The most distinctive feature of this site is a histidine exposed on a surface loop, with a glycine before it and an asparagine after it, in a stretch that also offers proline, isoleucine and tyrosine. The loop belongs to the target, an inclusion body protein from Azospirillaceae, whose sequence here may be a single domain. The binder is a 74-residue helical miniprotein. Structures and outcomes alike were computed by a prediction model; they are reasoned estimates, and nothing was measured.

Target sequence: MSTIDIDVVIDTQAVQGLALNPNNSSSNPLPIGHNYAYMITQPKYTISGQATGDLTIRAQEDDVVRWWTVSLYADQRVYAIVYNITKIYSTDPTVITDFIYSTHAQSIPIPNAGNFTQYTMKNEDVSYIQANVEATGSESYGVSFYLVQINADGSNSVVGYYNWDPKITVNN

Starting binder sequence: MKTAEEVIADLRPVAVRLLAEGKLSGLNYRQIYPIIKEELGDDLDVISFDEFEDVNTEVNSEYYKLLRKLGLIQ

Here is the predicted structure of the unmutated complex.
């Protein structure tokens, strides 16, 4: 049994440029294509599709896959929050199942302003979503996220809700 | 046989018309694909499903921008 971490890098600026559907909400997200997120894992788990929206991984039944999310952009004025990963097509085989949403406190080193050879620890909450690999095969699963903008005045607001259906392919 | 660029050029006006007719509302791209394939036939096989999704994402965005410019939606 292995734990396979997948970084989901979201192009938050490109997503933010998309005009929202009417009545956009967490239950009515805007469907988007694959050019807005990049999925990355260790080379030993990658068969194909590294840094694409359709990552083929080498895994076994009972392996754990974890998704965590970052923005493509360093300035971090727009954050992406994945709020749902789920099965969406009953006609696809079930490759991943048993989704668990985790948030926990973690102490993270932050480089000091003016001297990056030194750091200061900061307590942050970190989150990820995990699932179990149930079988080999190929499944399109649903990933829903929203964008939160941090405004210059210190306020924040939700930009919109989005989803796409990346494919996970698991081979032995 | 058409190129991917020619198929995409054919796809865009079909997607816009179907959006305007309300035939794509509330559907994901797997559900939209057969509707558009009925119009374009086997030409649609020239592009990947990922390319299909990306083109439709752009078309949706352009359409909703237009409707907002015209004051037809919020």
């Amino acid at each position: 049994m292995s734990t396979i971490d997948i970084d989901v890098v979201i192009d938050t600026q490109a997503v933010q440029g998309l005009a929202l559907n009417p009545n956009n909400s967490s239950s009515n997200p805007l469907p988007i294509g694959h050019n807005y997120a990049y999925m990355i894992t260790q080379p030993k788990y990658t068969i194909s599709g590294q840094a694409t929206g359709d990552l083929t991984i080498r895994a076994q039944e009972d392996d754990v896959v974890r998704w965590w999310t970052v923005s493509l952009y360093a300035d971090q004025r727009v954050y992406a929050i994945v709020y749902n990963i789920t099965k969406i097509y009953s006609t696809d085989p079930t490759v991943i199942t048993d989704f668990i949403y985790s948030t926990h406190a973690q102490s993270i080193p932050i480089p000091n302003a003016g001297n990056f050879t030194q750091y200061t620890m900061k307590n942050e909450d970190v989150s990820y979503i995990q699932a179990n690999v149930e079988a080999t095969g190929s499944e399109s699963y649903g990933v829903s996220f929203y964008l939160v903008q941090i405004n210059a005045d210190g306020s924040n607001s939700v930009v919109g809700y989005y989803n796409w259906d990346p494919k996970i392919t698991v081979n032995n | 046989m058409k190129t991917a660029e020619e198929v995409i050029a054919d796809l865009r006006p079909v997607a816009v018309r179907l959006l305007a007719e309300g035939k794509l509302s509330g559907l994901n791209y797997r559900q939209i694909y057969p509707i558009i394939k009925e119009e374009l036939g086997d030409d649609l096989d020239v592009i990947s499903f990922d390319e299909f999704e990306d083109v439709n994402t752009e078309v949706n965005s352009e359409y909703y921008k237009l409707l907002r410019k015209l004051g037809l939606i919020q």

In the starting model, binder helix 4 ran along two target loops. Its Asp50, Glu53, Asp54 and Thr57 faced target residues Ile32 to Tyr36, while Ser61, Tyr64 and Arg68 faced Leu18 to Pro22. Helix 2 added Tyr29, against target Pro31 and Ile32, and Arg30, near target Tyr89 and Asp92. Acidic target residues Asp54 and Asp165 lay close to the binder's own acids. Each step below was compared with the best design so far.

### Step 1: serine 25 to asparagine, phenylalanine 49 to tyrosine

The replacements were serine 25 to asparagine, in a loop, and phenylalanine 49 to tyrosine, at the start of helix 4. Binding was predicted to be improved relative to the starting design, and both were carried forward. Position 25 had no steady target contact before or after. Phe49 had none either, but Tyr49 hydrogen-bonded to target Asp165, probably because its hydroxyl offers the acid a polar partner that phenylalanine lacks. Arg30 also shifted, losing its salt bridge to target Asp92. The two effects were not separated.

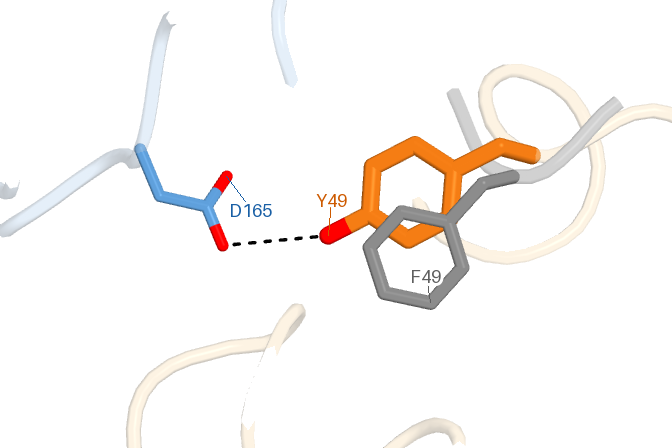
Phenylalanine 49 to tyrosine near target Asp165, with the old side chain gray, the new one orange and the target's residues blue. Dashes in these pictures mark polar contacts in a single prediction; the text counts only contacts that most of the models share.

### Step 2: glutamate 53 to arginine, threonine 57 to tyrosine

Two neighbors on helix 4 changed: glutamate 53 to arginine and threonine 57 to tyrosine. The model classed the pair as strongly affinity-reducing, and neither was kept. Arg53 still hydrogen-bonded to target His34 and gained a salt bridge to target Asp54. Tyr57 packed on target Ile32, Gly33 and Tyr36, but lost Thr57's hydrogen bond to the Gly33 backbone and its packing on Leu18. The larger ring may have fitted this spot poorly, though the pair leaves that unproven.

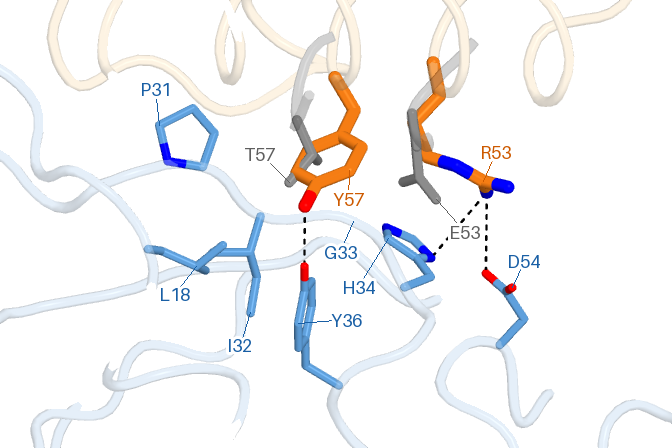
Threonine 57 to tyrosine and glutamate 53 to arginine, with target Leu18, Pro31, Ile32, Gly33, His34, Tyr36 and Asp54.

### Step 3: tyrosine 64 to histidine, arginine 68 to phenylalanine

Further along helix 4, tyrosine 64 was replaced with histidine and arginine 68 with phenylalanine. The computed verdict was a large loss, and the best design so far stood. Tyr64 had packed across target Ala19, Leu20, Asn21, Pro22 and Leu30, while Arg68 hydrogen-bonded to the Leu20 backbone. The new side chains could not be placed reliably, so their contacts are unknown. Phenylalanine cannot make the hydrogen bond that arginine made, which may account for part of the loss.

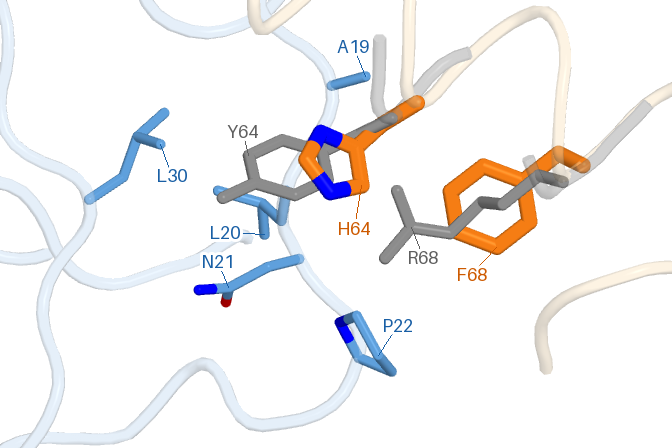
Tyrosine 64 to histidine and arginine 68 to phenylalanine, with target Ala19, Leu20, Asn21, Pro22 and Leu30.

### Step 4: tyrosine 29 to valine, arginine 68 to lysine

This step paired tyrosine 29 to valine, on helix 2, with arginine 68 to lysine, on helix 4. The model flagged a large probable loss of affinity, and both were dropped. Val29 still packed on target Pro31 and Ile32 but lost the contact with Gly33 and the hydrogen bond to the Pro31 backbone, which valine's side chain has no polar group to make. Lys68 held no steady contact in place of arginine's bond to the Leu20 backbone. Either change could have contributed.

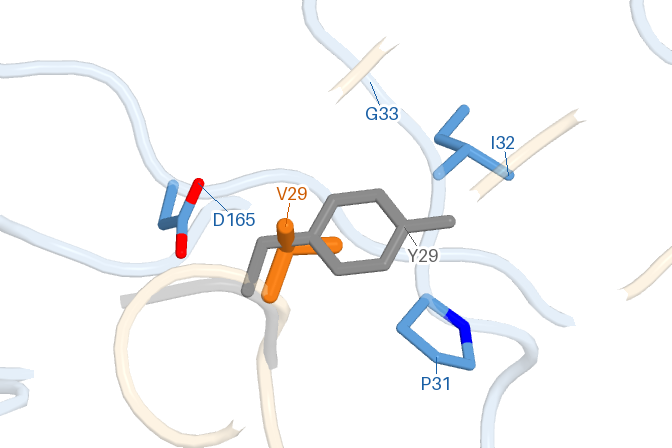
Tyrosine 29 to valine, with target Pro31, Ile32, Gly33 and Asp165.

### Step 5: serine 61 to phenylalanine, isoleucine 73 to lysine

Serine 61, on helix 4, became phenylalanine, and isoleucine 73, in the C-terminal loop, became lysine. With both in the sequence, affinity was predicted to be far lower, and the design was set aside. Ser61 had packed on target Leu18 and hydrogen-bonded to the Ala19 backbone; Ile73 had packed on target Pro22. The model gave no dependable position for either new side chain. Phenylalanine is bulky and cannot replace serine's hydrogen bond, a plausible but unisolated cause.

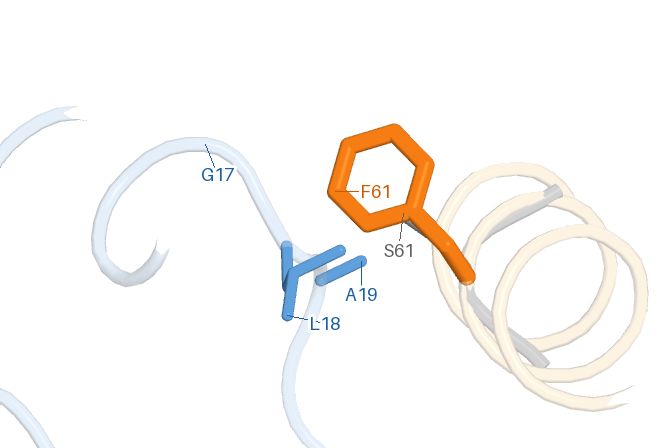
Serine 61 to phenylalanine, laid onto the earlier design's pose, with target Gly17, Leu18 and Ala19.

### Step 6: tyrosine 64 to isoleucine, isoleucine 73 to threonine

Here tyrosine 64 was changed to isoleucine and isoleucine 73 to threonine. Predicted binding was weakened relative to the best design so far, which was retained. Ile64 kept its packing on target Ala19, Leu20 and Asn21 but no longer reached Pro22 or Leu30. Thr73 only grazed Pro22, where isoleucine had packed. Both replacements are smaller, so the likeliest reading is lost contact surface around Pro22. Arg30 meanwhile regained its salt bridge to target Asp92, without rescuing the prediction.

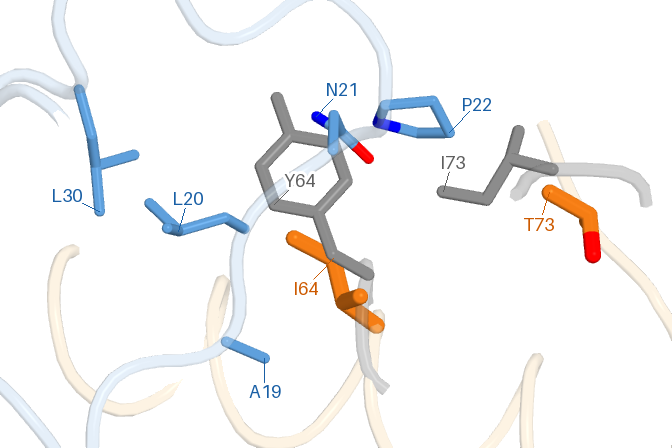
Tyrosine 64 to isoleucine and isoleucine 73 to threonine, with target Ala19, Leu20, Asn21, Pro22 and Leu30.

### Step 7: asparagine 25 to arginine, tyrosine 64 to isoleucine

The pair was asparagine 25 to arginine, in the loop, and tyrosine 64 to isoleucine. The model classed it as strongly affinity-reducing, and neither change was retained. Ile64 again lost tyrosine's packing on target Pro22 and Leu30, consistent with a need for a larger side chain there. Position 25 had no steady target contact with either residue, so the contacts do not show what arginine contributed.

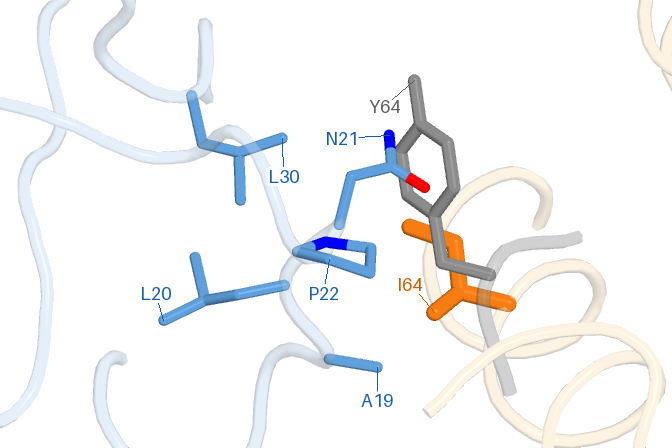
Tyrosine 64 to isoleucine, with target Ala19, Leu20, Asn21, Pro22 and Leu30.

### Step 8: aspartate 50 to tyrosine, tyrosine 64 to arginine

Aspartate 50, near the start of helix 4, became tyrosine, and tyrosine 64 became arginine. The modelled verdict was a large loss, leaving the best design so far in place. Tyr50 looked favorable locally: it packed on target His34 and hydrogen-bonded to target Asp54, where Asp50 had set like charges together. Arg64, however, packed only on Asn21. Losing the broad aromatic contact is the likelier cause, though Tyr29 also lost its bond to the Pro31 backbone.

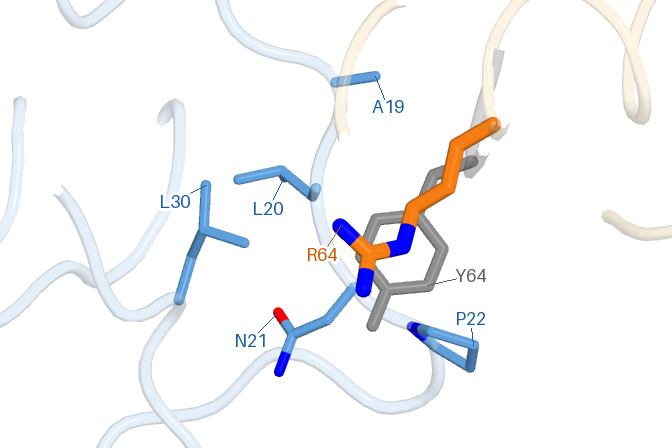
Tyrosine 64 to arginine, with target Ala19, Leu20, Asn21, Pro22 and Leu30.

### Step 9: tyrosine 49 to isoleucine, aspartate 54 to valine

Two polar residues of helix 4 were replaced: tyrosine 49 with isoleucine and aspartate 54 with valine. The prediction flagged a large possible loss of affinity, and neither was adopted. Tyr49 had hydrogen-bonded to target Asp165, and the binder's Asp54 to target Asn35. The new side chains had no trustworthy placement. Neither can form a side-chain hydrogen bond, which may explain the result without saying which position mattered more.

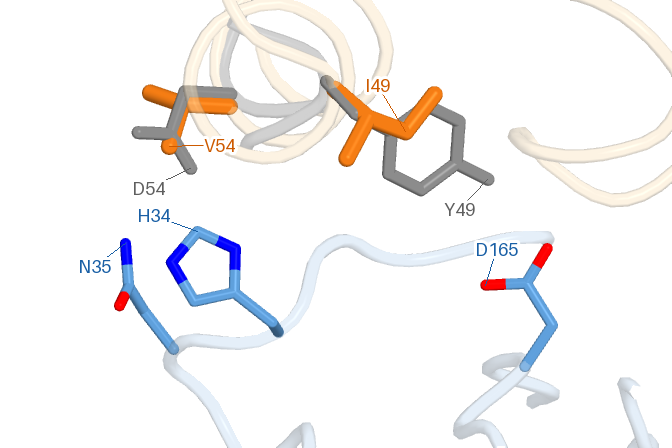
Aspartate 54 to valine and tyrosine 49 to isoleucine, laid onto the earlier design's pose, with target His34, Asn35 and Asp165.

### Step 10: glutamate 53 to lysine, asparagine 60 to alanine

On helix 4, glutamate 53 became lysine and asparagine 60 became alanine. With both in the sequence, affinity was predicted to be higher, and both were carried forward. Glu53 had bonded to target His34 while sitting near the like-charged Asp165. Lys53 kept a hydrogen bond and packing on His34, and its positive charge probably suits the acidic surroundings better. Asn60 had only brushed target Pro31, and Ala60 made no steady contact. The pair does not isolate lysine's share.

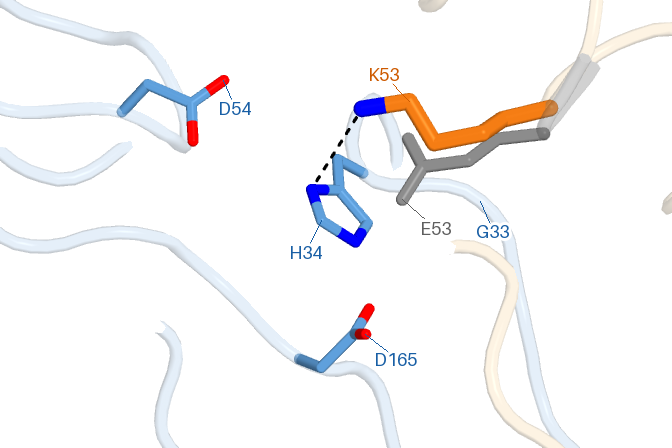
Glutamate 53 to lysine, with target Gly33, His34, Asp54 and Asp165.

### Step 11: tyrosine 29 to glutamine, aspartate 54 to alanine

Tyrosine 29, on helix 2, was changed to glutamine, and aspartate 54, on helix 4, to alanine. Predicted binding was greatly weakened relative to the best design so far, and both were rejected. Tyr29 had packed on target Ile32 and Gly33; the binder's Asp54 had packed on and hydrogen-bonded to target Asn35. Neither new residue was positioned with confidence. Alanine cannot replace aspartate's side-chain bond, one plausible source of the loss.

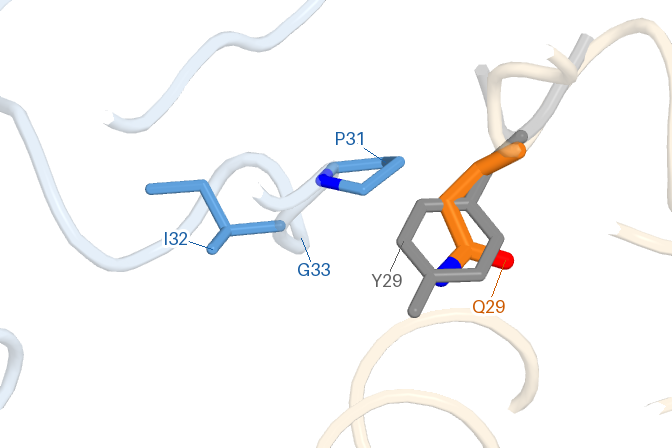
Tyrosine 29 to glutamine, laid onto the earlier design's pose, with target Pro31, Ile32 and Gly33.

### Step 12: asparagine 28 to glutamate, aspartate 50 to serine

Loop residue asparagine 28 became glutamate, and aspartate 50 on helix 4 became serine. The model classed the pair as affinity-reducing, and the previous design was kept. Glu28 preserved the hydrogen bond to target Asn163 but lost asparagine's packing on target Asp165, perhaps because it brought a second negative charge there. Ser50 relieved the like charges near target Asp54, yet made only marginal contact with that residue and His34.

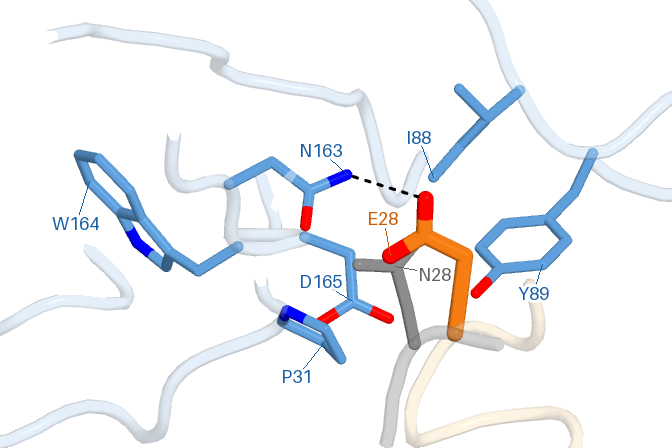
Asparagine 28 to glutamate, with target Pro31, Ile88, Tyr89, Asn163, Trp164 and Asp165.

### Step 13: serine 61 to asparagine, leucine 67 to alanine

Both replacements lay on helix 4: serine 61 to asparagine and leucine 67 to alanine. The computed verdict was a gain, and both were carried forward. Asn61 preserved serine's packing on target Leu18 and its hydrogen bond to the Ala19 backbone, while position 67 had no steady target contact either way. Elsewhere, Asn25 gained hydrogen bonds to target Asn21, Asn28 and the Pro22 backbone. The contacts at the changed positions do not themselves explain the improvement.

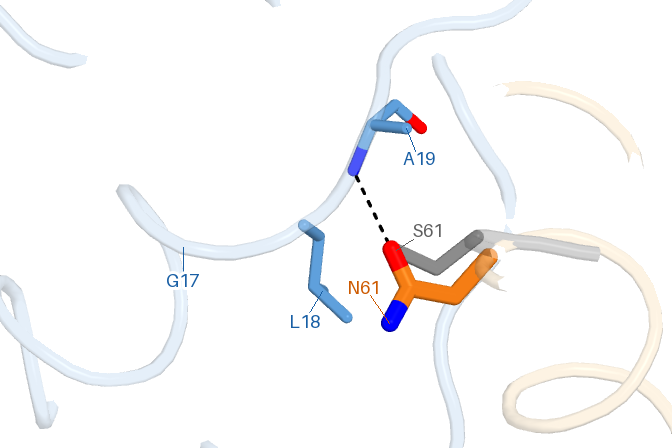
Serine 61 to asparagine, with target Gly17, Leu18 and Ala19.

### Step 14: aspartate 50 to leucine, asparagine 61 to valine

Aspartate 50 was replaced with leucine and asparagine 61 with valine, both on helix 4. The model flagged a large possible loss of affinity, and neither was accepted. Asp50 had packed on target His34, and Asn61 had bonded to the Ala19 backbone. Both new side chains were left without a reliable pose. Valine cannot supply the missing hydrogen bond, a reason that also fits phenylalanine's earlier failure at position 61.

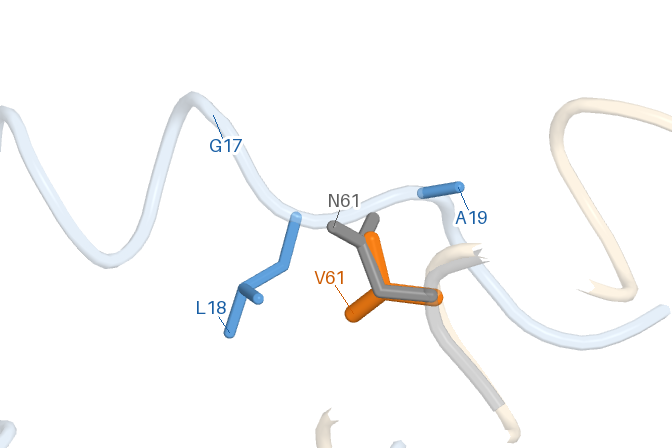
Asparagine 61 to valine, laid onto the earlier design's pose, with target Gly17, Leu18 and Ala19.

### Step 15: leucine 27 to alanine, tyrosine 49 to methionine

Leucine 27, in the loop before helix 2, became alanine, and tyrosine 49 became methionine. With both in the sequence, affinity was predicted to be far lower, so the design was discarded. Leu27 had barely met target Pro31, whereas Tyr49 had packed on and hydrogen-bonded to target Asp165. The replacements could not be located confidently. Methionine lacks tyrosine's hydroxyl, which probably mattered, but the pair leaves alanine's effect open.

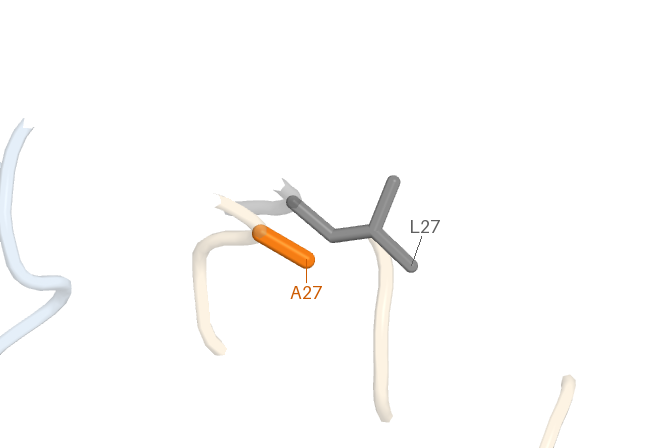
Leucine 27 to alanine, laid onto the earlier design's pose, with no target residue close enough to be drawn.

### Step 16: leucine 27 to arginine, isoleucine 73 to aspartate

The replacements were leucine 27 to arginine and isoleucine 73 to aspartate, each in a loop. Predicted binding was weakened relative to the best design so far, which remained unchanged. Arg27 made the same faint contact with target Pro31 as leucine had. Asp73 scarcely reached target Pro22, where isoleucine had packed; a charged side chain probably suits that nonpolar surface less well.

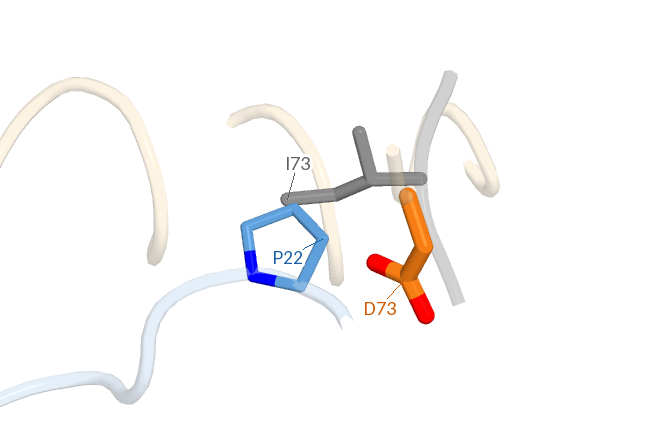
Isoleucine 73 to aspartate, with target Pro22.

### Step 17: isoleucine 32 to alanine, threonine 57 to alanine

Isoleucine 32 on helix 2 and threonine 57 on helix 4 both became alanine. The model classed the pair as strongly affinity-reducing, and neither was carried forward. The binder's Ile32 had only skimmed target Pro31. Thr57 had packed on target Leu18, Ile32 and Tyr36 and bonded to the Gly33 backbone; Ala57 merely skirted Ile32 and Gly33. The missing hydroxyl is a likely cause. The binder's Asp54 also lost its bonds to target Asn35 and the His34 backbone.

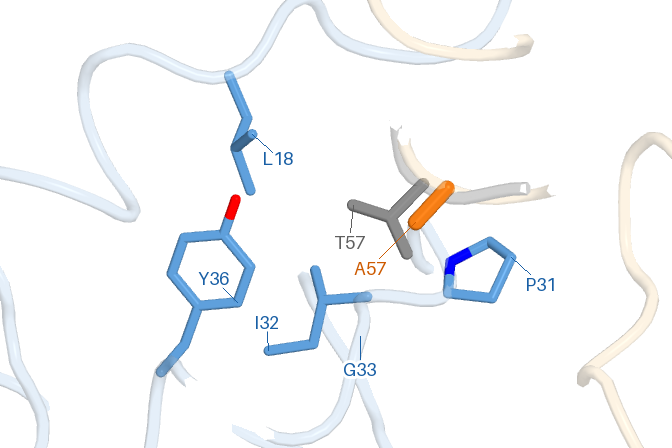
Threonine 57 to alanine, with target Leu18, Pro31, Ile32, Gly33 and Tyr36.

### What the site favors

The best design was the one reached at step 13, carrying Asn25, Tyr49, Lys53, Ala60, Asn61 and Ala67. It was predicted to bind far better than the starting design.

Final binder sequence: MKTAEEVIADLRPVAVRLLAEGKLNGLNYRQIYPIIKEELGDDLDVISYDEFKDVNTEVANEYYKLARKLGLIQ

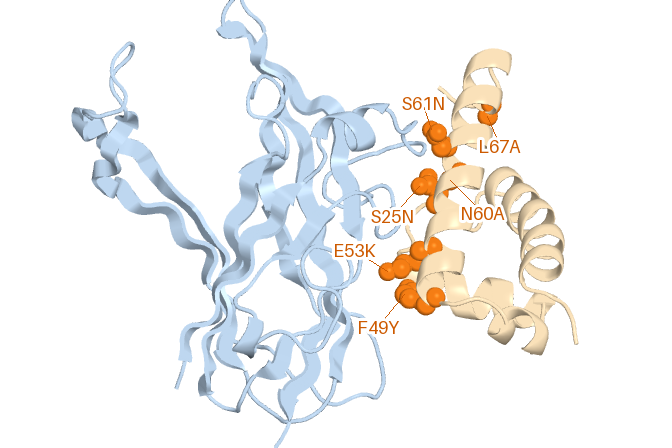
The whole final complex, with the target pale blue, the binder pale orange and the side chains that differ from the start shown as orange spheres.

The predictions favor a helix whose polar side chains meet the two target loops. Position 61 wants a modest polar residue that can bond to the Ala19 backbone: serine and asparagine both kept that contact, while designs with phenylalanine or valine fared far worse. Threonine suits position 57, where it bonds to the Gly33 backbone; tyrosine and alanine both appeared in losing pairs. Tyrosine is favored at 64 for its broad packing, since histidine, isoleucine and arginine all accompanied losses. Arginine at 68, tyrosine at 29 and aspartate at 54 also look worth keeping, though every test of them was paired.

Near target Asp165, the predictions favor tyrosine at 49 and lysine at 53. In the final model, Lys53 forms salt bridges with target Asp54 and Asp165. Positive charge alone is no guarantee, because arginine at 53 appeared in a losing pair. Added negative charge at position 28 is best avoided, with the same caution about pairing. Aspartate 50 remains a puzzle: it sits near a like charge, yet every design that replaced it was predicted to be worse, always alongside another change. At the edge, isoleucine 73 is favored against target Pro22 over lysine, threonine or aspartate.